An arginine at the very end of a helix is the most distinctive residue of this site. The starting antibody met it with three different heavy-chain side chains at once: an acid, a tyrosine and a phenylalanine. It belongs to a phosphoribosyltransferase domain-containing protein from Sphingobium, and the sequence used here may be only one domain of that protein.

Target sequence: MTGFGIGLGSNVTARPETPLMLAARLMLRAIRAAGYEEGATIVPVPSGTHTRPGSDFVGGRIARVIEIRDPNFASAPLLHFARSVPRTAAGRRRTETALRVNLRASAMIPSKRRVILLDDVMTTGAHLRAAAGFLAERGIRVDDAFVVARQAVNCPENMFNVPVLDL

Starting binder, an antibody Fv with heavy and light variable domains: VH: EVQLQQSGAELVKPGASVKLSCKASGYTFIEHAMHWVKQRPGQGLEWIGLIFPADDDTYYNEKFKTRATLTVDKSSSTAYMQLSSLTSEDSAVYYCARMSLLNGSFVMDVWGTGTTVTVSS VL: QIVLTQSPALMAASPGEKVTITCSVSSSVYSNFLHWYQQKSETSPKPWIYGASKLASGVPIRFSGSGSGTSYSLTISSLEAEDAATYYCQQHGDNPTTFGGGTKLEIK

Numbering runs sequentially along each chain, so it does not follow the usual antibody schemes. The structures and the binding effects described here were all computed; none was measured.

The arginine is target Arg138. In the starting model, heavy Asp57 formed a salt bridge with it, heavy Tyr59 hydrogen-bonded to it and packed against it, and heavy Phe52 lay on it and on target Glu137. Nearby, heavy Asp55 paired with target Arg104, and heavy Glu31 packed on target Thr97 and Val101. Heavy Phe106 covered target Arg100, Gly133, Ala136 and Glu137, with heavy Met99 also on Glu137. From the light chain, Tyr30 and Phe33 reached target Arg141, and His92 hydrogen-bonded to the backbone of Glu137.

## Round 1: heavy Leu50→Ile

This round carried one mutation, heavy Leu50→Ile, at the start of CDR-H2. Computed for it: much weaker binding to the target, so the starting design stayed the current lead. Leu50 had made only a marginal contact with target Glu137, and the model could not place the isoleucine variant reliably against the target. Leucine and isoleucine are equally greasy and equal in size, differing only in where they branch. The contacts do not explain so large a predicted loss.

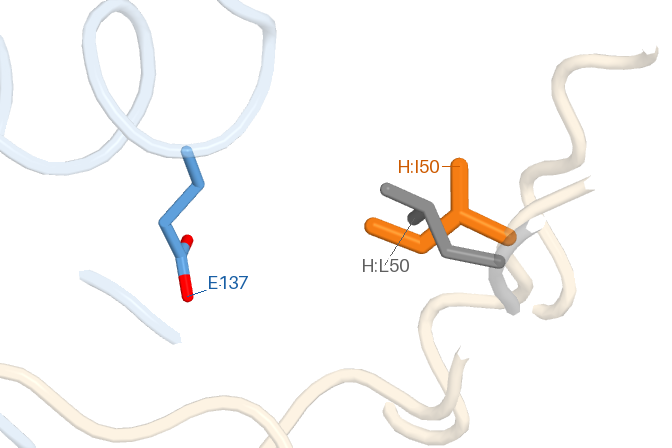
Close-up of heavy Leu50→Ile near target Glu137, with the old side chain in gray, the new one in orange and the target residue in blue. Here and below, any dashes link polar atoms that lie close in one sampled model; a bond that most other predictions lack is treated as absent in the text.

## Round 2: heavy Phe52→Asp

The mutation was heavy Phe52→Asp, in CDR-H2. Carrying it, the complex with the target was predicted to be far less stable than the current lead, which was kept. Phe52 had rested its aromatic ring on target Glu137 and Arg138. With aspartate there, no dependable binding arrangement was predicted. A likely reason is that the small acid gave up the ring's packing surface and brought a negative charge close to Glu137, even though Arg138 was also near.

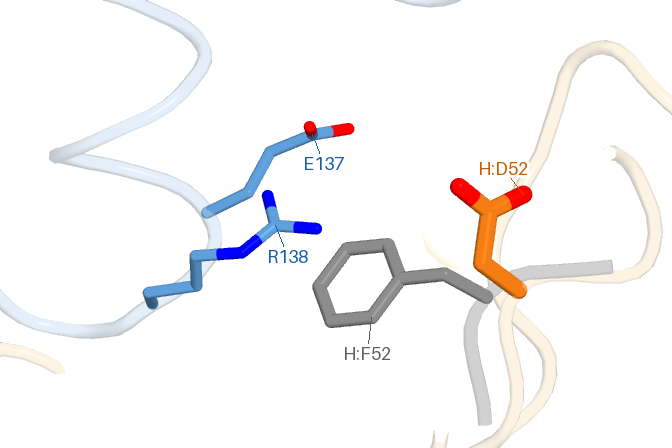
Close-up of heavy Phe52→Asp beside target Glu137 and Arg138, with the variant laid onto the earlier design's pose.

## Round 3: light Gly93→Val

Light Gly93→Val changed a glycine in CDR-L3. The bottom line was much poorer predicted binding, and the lead did not change. Gly93 had come only lightly into contact with target Gly139. The valine variant had no trustworthy placement, so there were no new contacts to compare. Valine adds a branched side chain where there had been none, and the extra bulk may not have been tolerated so close to the target.

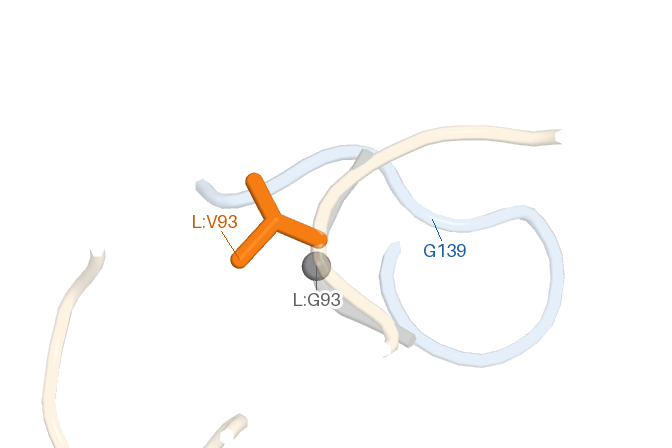
Close-up of light Gly93→Val near target Gly139, with the variant laid onto the earlier design's pose.

## Round 4: light Asn95→Asp

In this round light Asn95→Asp swapped a neutral amide in CDR-L3 for an acid of nearly the same size. The expected effect on affinity was strongly detrimental, and the starting design remained in the lead. Asn95 had only grazed target Arg138 and Gly139, and the aspartate variant could not be docked with any certainty. A negative charge near an arginine might have been expected to help, so the known contacts leave this result unexplained.

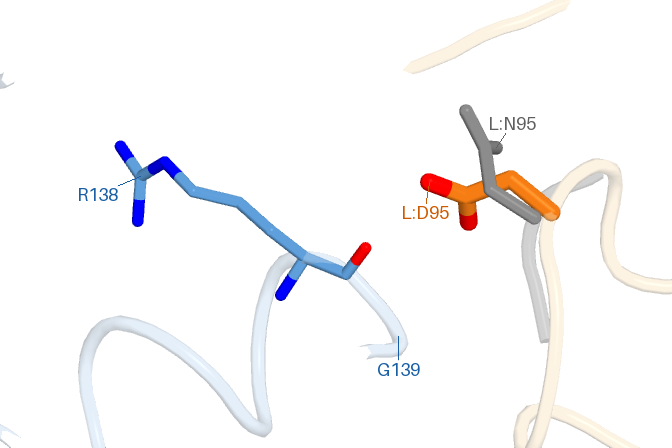
Close-up of light Asn95→Asp near target Arg138 and Gly139, with the variant laid onto the earlier design's pose.

## Round 5: light His92→Ile

Light His92→Ile replaced a polar ring in CDR-L3 with a greasy side chain. In its presence, binding to the target appeared greatly diminished in the prediction, and the current lead stood. His92 had packed on target Glu137 and its side chain had hydrogen-bonded to that residue's backbone. No reliable pose emerged for the variant. Isoleucine cannot form a side-chain hydrogen bond, and losing that one probably contributed.

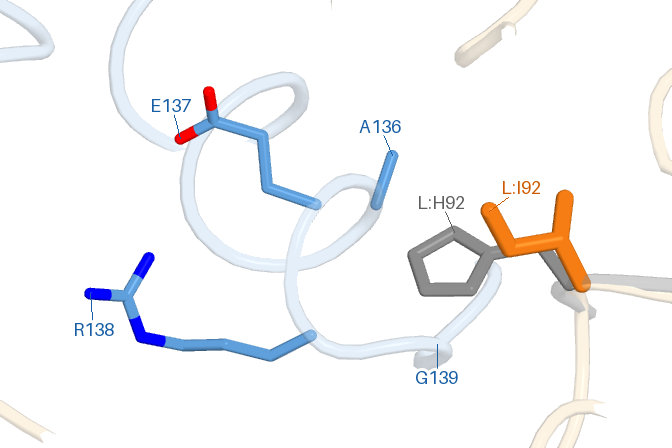
Close-up of light His92→Ile near target Ala136, Glu137, Arg138 and Gly139, with the variant laid onto the earlier design's pose.

## Round 6: light Phe33→Val

The mutation here was light Phe33→Val, in CDR-L1. Computed for it: much weaker binding to the target, with no change of lead. Phe33 had packed on target Ala136 and Arg141, bridging a small helical residue and a charged loop residue. The valine variant was left without a credible position at the interface. Valine is greasy too, but it is smaller and has no aromatic ring, so it probably covered less of this surface.

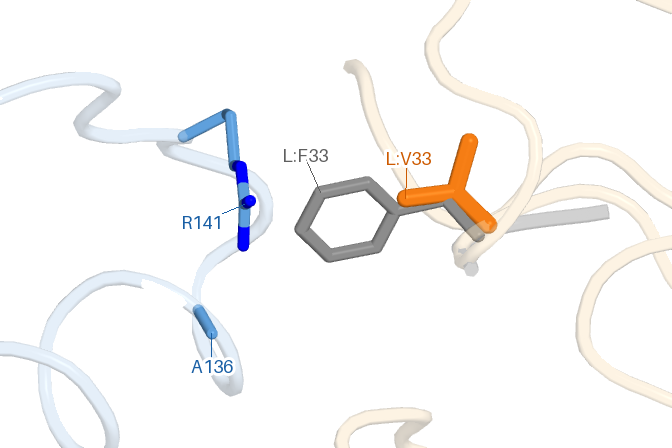
Close-up of light Phe33→Val near target Ala136 and Arg141, with the variant laid onto the earlier design's pose.

## Round 7: heavy Phe52→Tyr + light Tyr30→Leu

Two mutations came together, heavy Phe52→Tyr + light Tyr30→Leu. Carrying both, the complex was predicted to be far less stable than the current lead, which stayed in place. Phe52 had packed on target Glu137 and Arg138, while Tyr30 had packed on target Arg141 and Asp143 and hydrogen-bonded to Asp143. The double variant gave no interface that could be trusted. Leucine could not have kept Tyr30's hydrogen bond, but the round did not show which mutation did the damage.

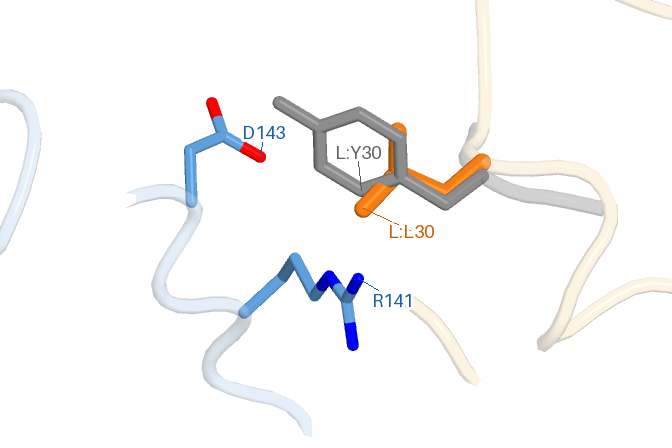
Close-up of light Tyr30→Leu near target Arg141 and Asp143, with the variant laid onto the earlier design's pose.

## Round 8: heavy Tyr59→Glu

Heavy Tyr59→Glu put an acid in CDR-H2 opposite target Arg138. The bottom line was much poorer predicted binding, so the lead was retained. Tyr59 had both packed on Arg138 and hydrogen-bonded to it. The glutamate variant could not be positioned with confidence. Opposite charges alone would favor glutamate here, so the loss of the flat aromatic surface may have mattered more, particularly as heavy Asp57 already supplied a salt bridge to the same arginine.

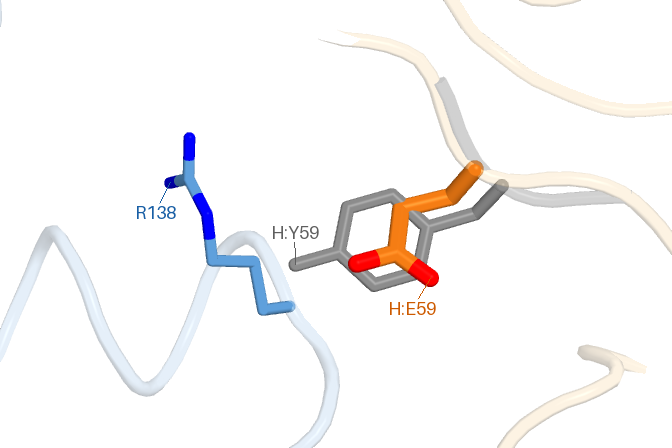
Close-up of heavy Tyr59→Glu at target Arg138, with the variant laid onto the earlier design's pose.

## Round 9: heavy Asp55→Gln

Heavy Asp55→Gln removed a charge from CDR-H2 and lengthened the side chain. The expected effect on affinity was beneficial, and this design became the current lead. Asp55 had packed on target Arg104 and formed a salt bridge with it. Gln55 gave up the salt bridge but still packed on Arg104, added target Phe134, and hydrogen-bonded through its side chain to the backbone of target Arg100, Val101 and Leu103. Next to it, heavy Ala54 now packed on Val101. The longer, neutral amide probably suited this stretch of exposed backbone better than a short acid did.

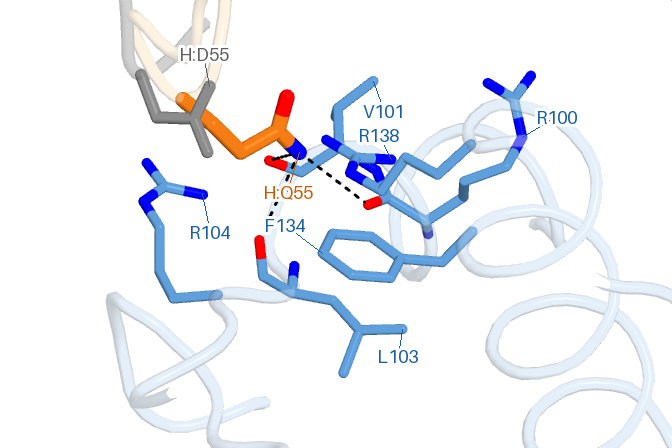
Close-up of heavy Asp55→Gln among target Arg100, Val101, Leu103, Arg104, Phe134 and Arg138.

## Round 10: light His92→Ile

Light His92→Ile was tried again, this time with heavy Gln55 in place. In its presence, predicted binding again appeared greatly diminished, and the Gln55 design kept the lead. His92 still packed on target Glu137 and hydrogen-bonded to its backbone, and once more the isoleucine variant had no dependable pose. The improved heavy chain did not rescue the swap, which fits the idea that a greasy side chain cannot replace the histidine's hydrogen bond.

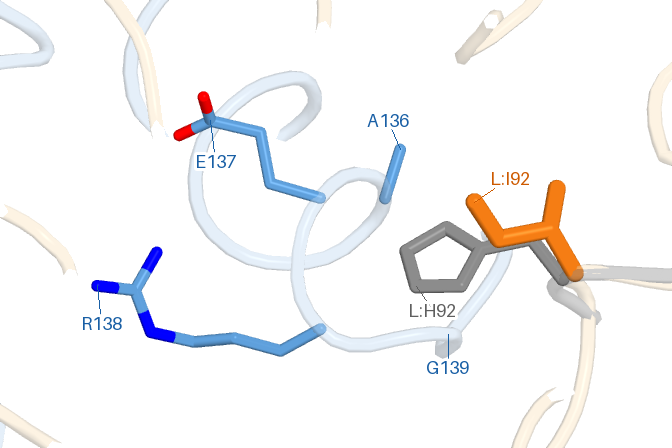
Close-up of light His92→Ile near target Ala136, Glu137, Arg138 and Gly139, with the variant laid onto the newer lead's pose.

## Round 11: heavy Gln55→His + light Phe33→Val

This round paired heavy Gln55→His + light Phe33→Val. Computed for the pair: much weaker binding to the target, and the lead was unchanged. Gln55 had been hydrogen-bonding to the backbone of target Arg100, Val101 and Leu103, and Phe33 had been packing on target Ala136 and Arg141. The pair left the model without a convincing interface. Phe33→Val had already been predicted to be harmful by itself in the starting design, so the smaller side chain may account for much of the loss. What histidine does at heavy 55 remained open.

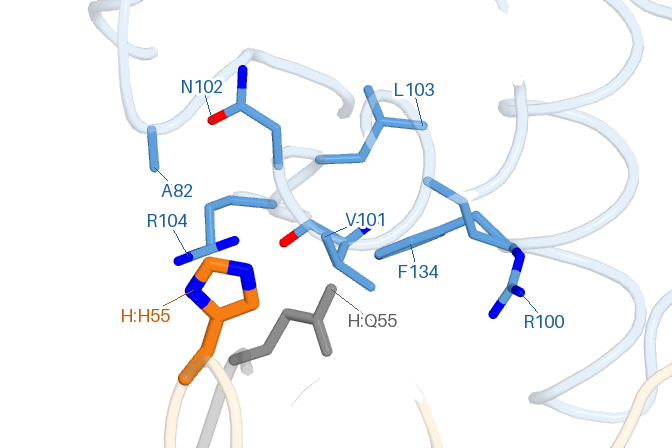
Close-up of heavy Gln55→His near target Arg100, Val101, Leu103, Arg104 and Phe134, with the variant laid onto the earlier design's pose.

## Round 12: heavy Phe106→Tyr + light Asn32→Ile

The mutations were heavy Phe106→Tyr + light Asn32→Ile, in CDR-H3 and CDR-L1. Carrying both, the complex was predicted to be more stable than the current lead, and it took over that place. Tyr106 kept the packing on target Gly133, Ala136 and Glu137 but let go of Arg100. Asn32 had made no lasting contact, whereas Ile32 packed on target Arg141. Elsewhere, the backbone of heavy Glu31 gained a hydrogen bond to Arg100, and light Phe33 reached target Ile140. The greasy Ile32 probably added useful cover over Arg141, though the gain cannot be divided between the two mutations.

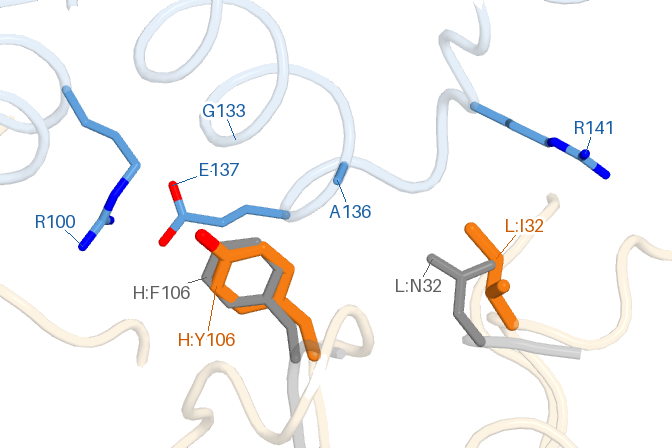
Close-up of heavy Phe106→Tyr and light Asn32→Ile with target Arg100, Gly133, Ala136, Glu137 and Arg141.

## Round 13: heavy Tyr106→His

Heavy Tyr106→His then changed the same CDR-H3 position again. The bottom line was much poorer predicted binding, and the Tyr106 design remained the lead. Tyr106 had packed on target Gly133, Ala136 and Glu137, but His106 held no lasting contact with the target. The whole binder moved in the model, and light Ile32 lost Arg141 while light Phe33 lost Gly139 and Ile140. Histidine's smaller, more polar ring was probably a poor substitute for a large aromatic side chain here.

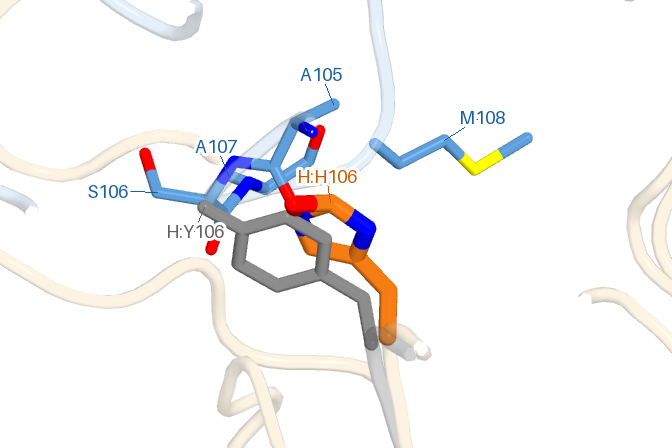
Close-up of heavy Tyr106→His, with the old binder laid onto the new pose and target Ala105, Ser106, Ala107 and Met108 drawn.

## Round 14: light Pro96→Thr

Light Pro96→Thr altered a CDR-L3 residue that had no lasting contact with the target. The expected effect on affinity was beneficial, and the variant became the current lead. Thr96 did not touch the target steadily either. The change appeared next door, where the backbone of light Asn95 gained a hydrogen bond with the backbone of target Arg138. Proline restricts the chain around it, so threonine may have let the loop settle more favorably, but the contacts show only the result.

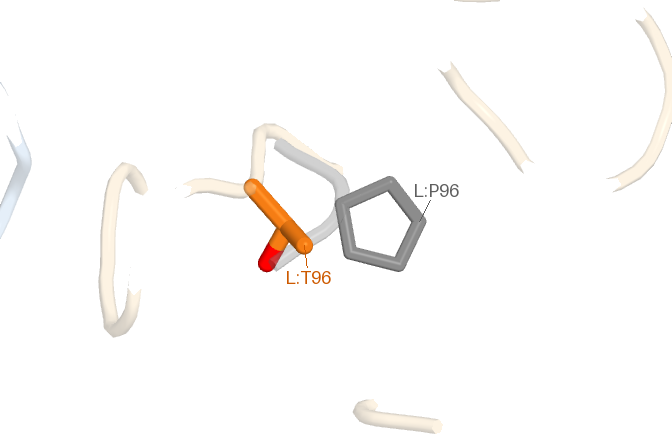
Close-up of light Pro96→Thr, with no target residue near enough to be drawn.

## The final design

The best design overall was the one from Round 14. It combined heavy Asp55→Gln, heavy Phe106→Tyr, light Asn32→Ile and light Pro96→Thr, and was predicted to bind far better than the start, through an interface the model placed with confidence.

Final binder: VH: EVQLQQSGAELVKPGASVKLSCKASGYTFIEHAMHWVKQRPGQGLEWIGLIFPAQDDTYYNEKFKTRATLTVDKSSSTAYMQLSSLTSEDSAVYYCARMSLLNGSYVMDVWGTGTTVTVSS VL: QIVLTQSPALMAASPGEKVTITCSVSSSVYSIFLHWYQQKSETSPKPWIYGASKLASGVPIRFSGSGSGTSYSLTISSLEAEDAATYYCQQHGDNTTTFGGGTKLEIK

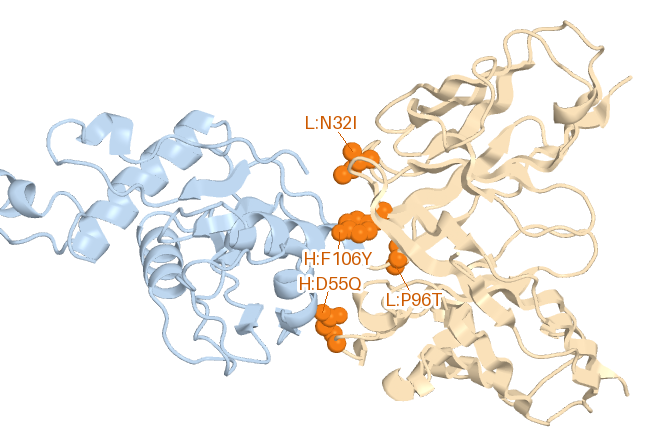
The whole final complex, with the target in pale blue, the binder in pale orange and the side chains that differ from the start as orange spheres.

## What this target wants from a binder

The predictions favor a binder that surrounds Arg138 with several kinds of contact. Heavy Asp57 supplied the charge, while heavy Tyr59 and Phe52 supplied aromatic surface. Acids at 59 and 52 were both predicted to be very harmful, so more negative charge is no substitute for those rings. Tyrosine at 52 was tested only alongside another mutation and remains unsettled.

At heavy 55, a neutral side chain able to hydrogen-bond to the backbone of Arg100, Val101 and Leu103 was favored over an acid paired with Arg104. Histidine there was never tested alone. Heavy 106 wants a large aromatic side chain over Ala136 and Glu137. Phenylalanine and tyrosine both served, and histidine did not.

On the light chain, position 33 favors phenylalanine over valine, and position 92 needs histidine's hydrogen bond to the backbone of Glu137, which isoleucine failed to replace in two backgrounds. A greasy residue at 32 looks useful against Arg141, though its share of the gain is unproven. Tyr30 also packs on Arg141 and is best kept until leucine has been tried there by itself.

Small changes at the edges deserve caution. Valine at light 93, aspartate at light 95 and isoleucine at heavy 50 were all predicted to be costly although the original residues barely met the target. Light 96 showed the reverse: a residue without lasting contact of its own can still improve the predicted fit of its neighbor.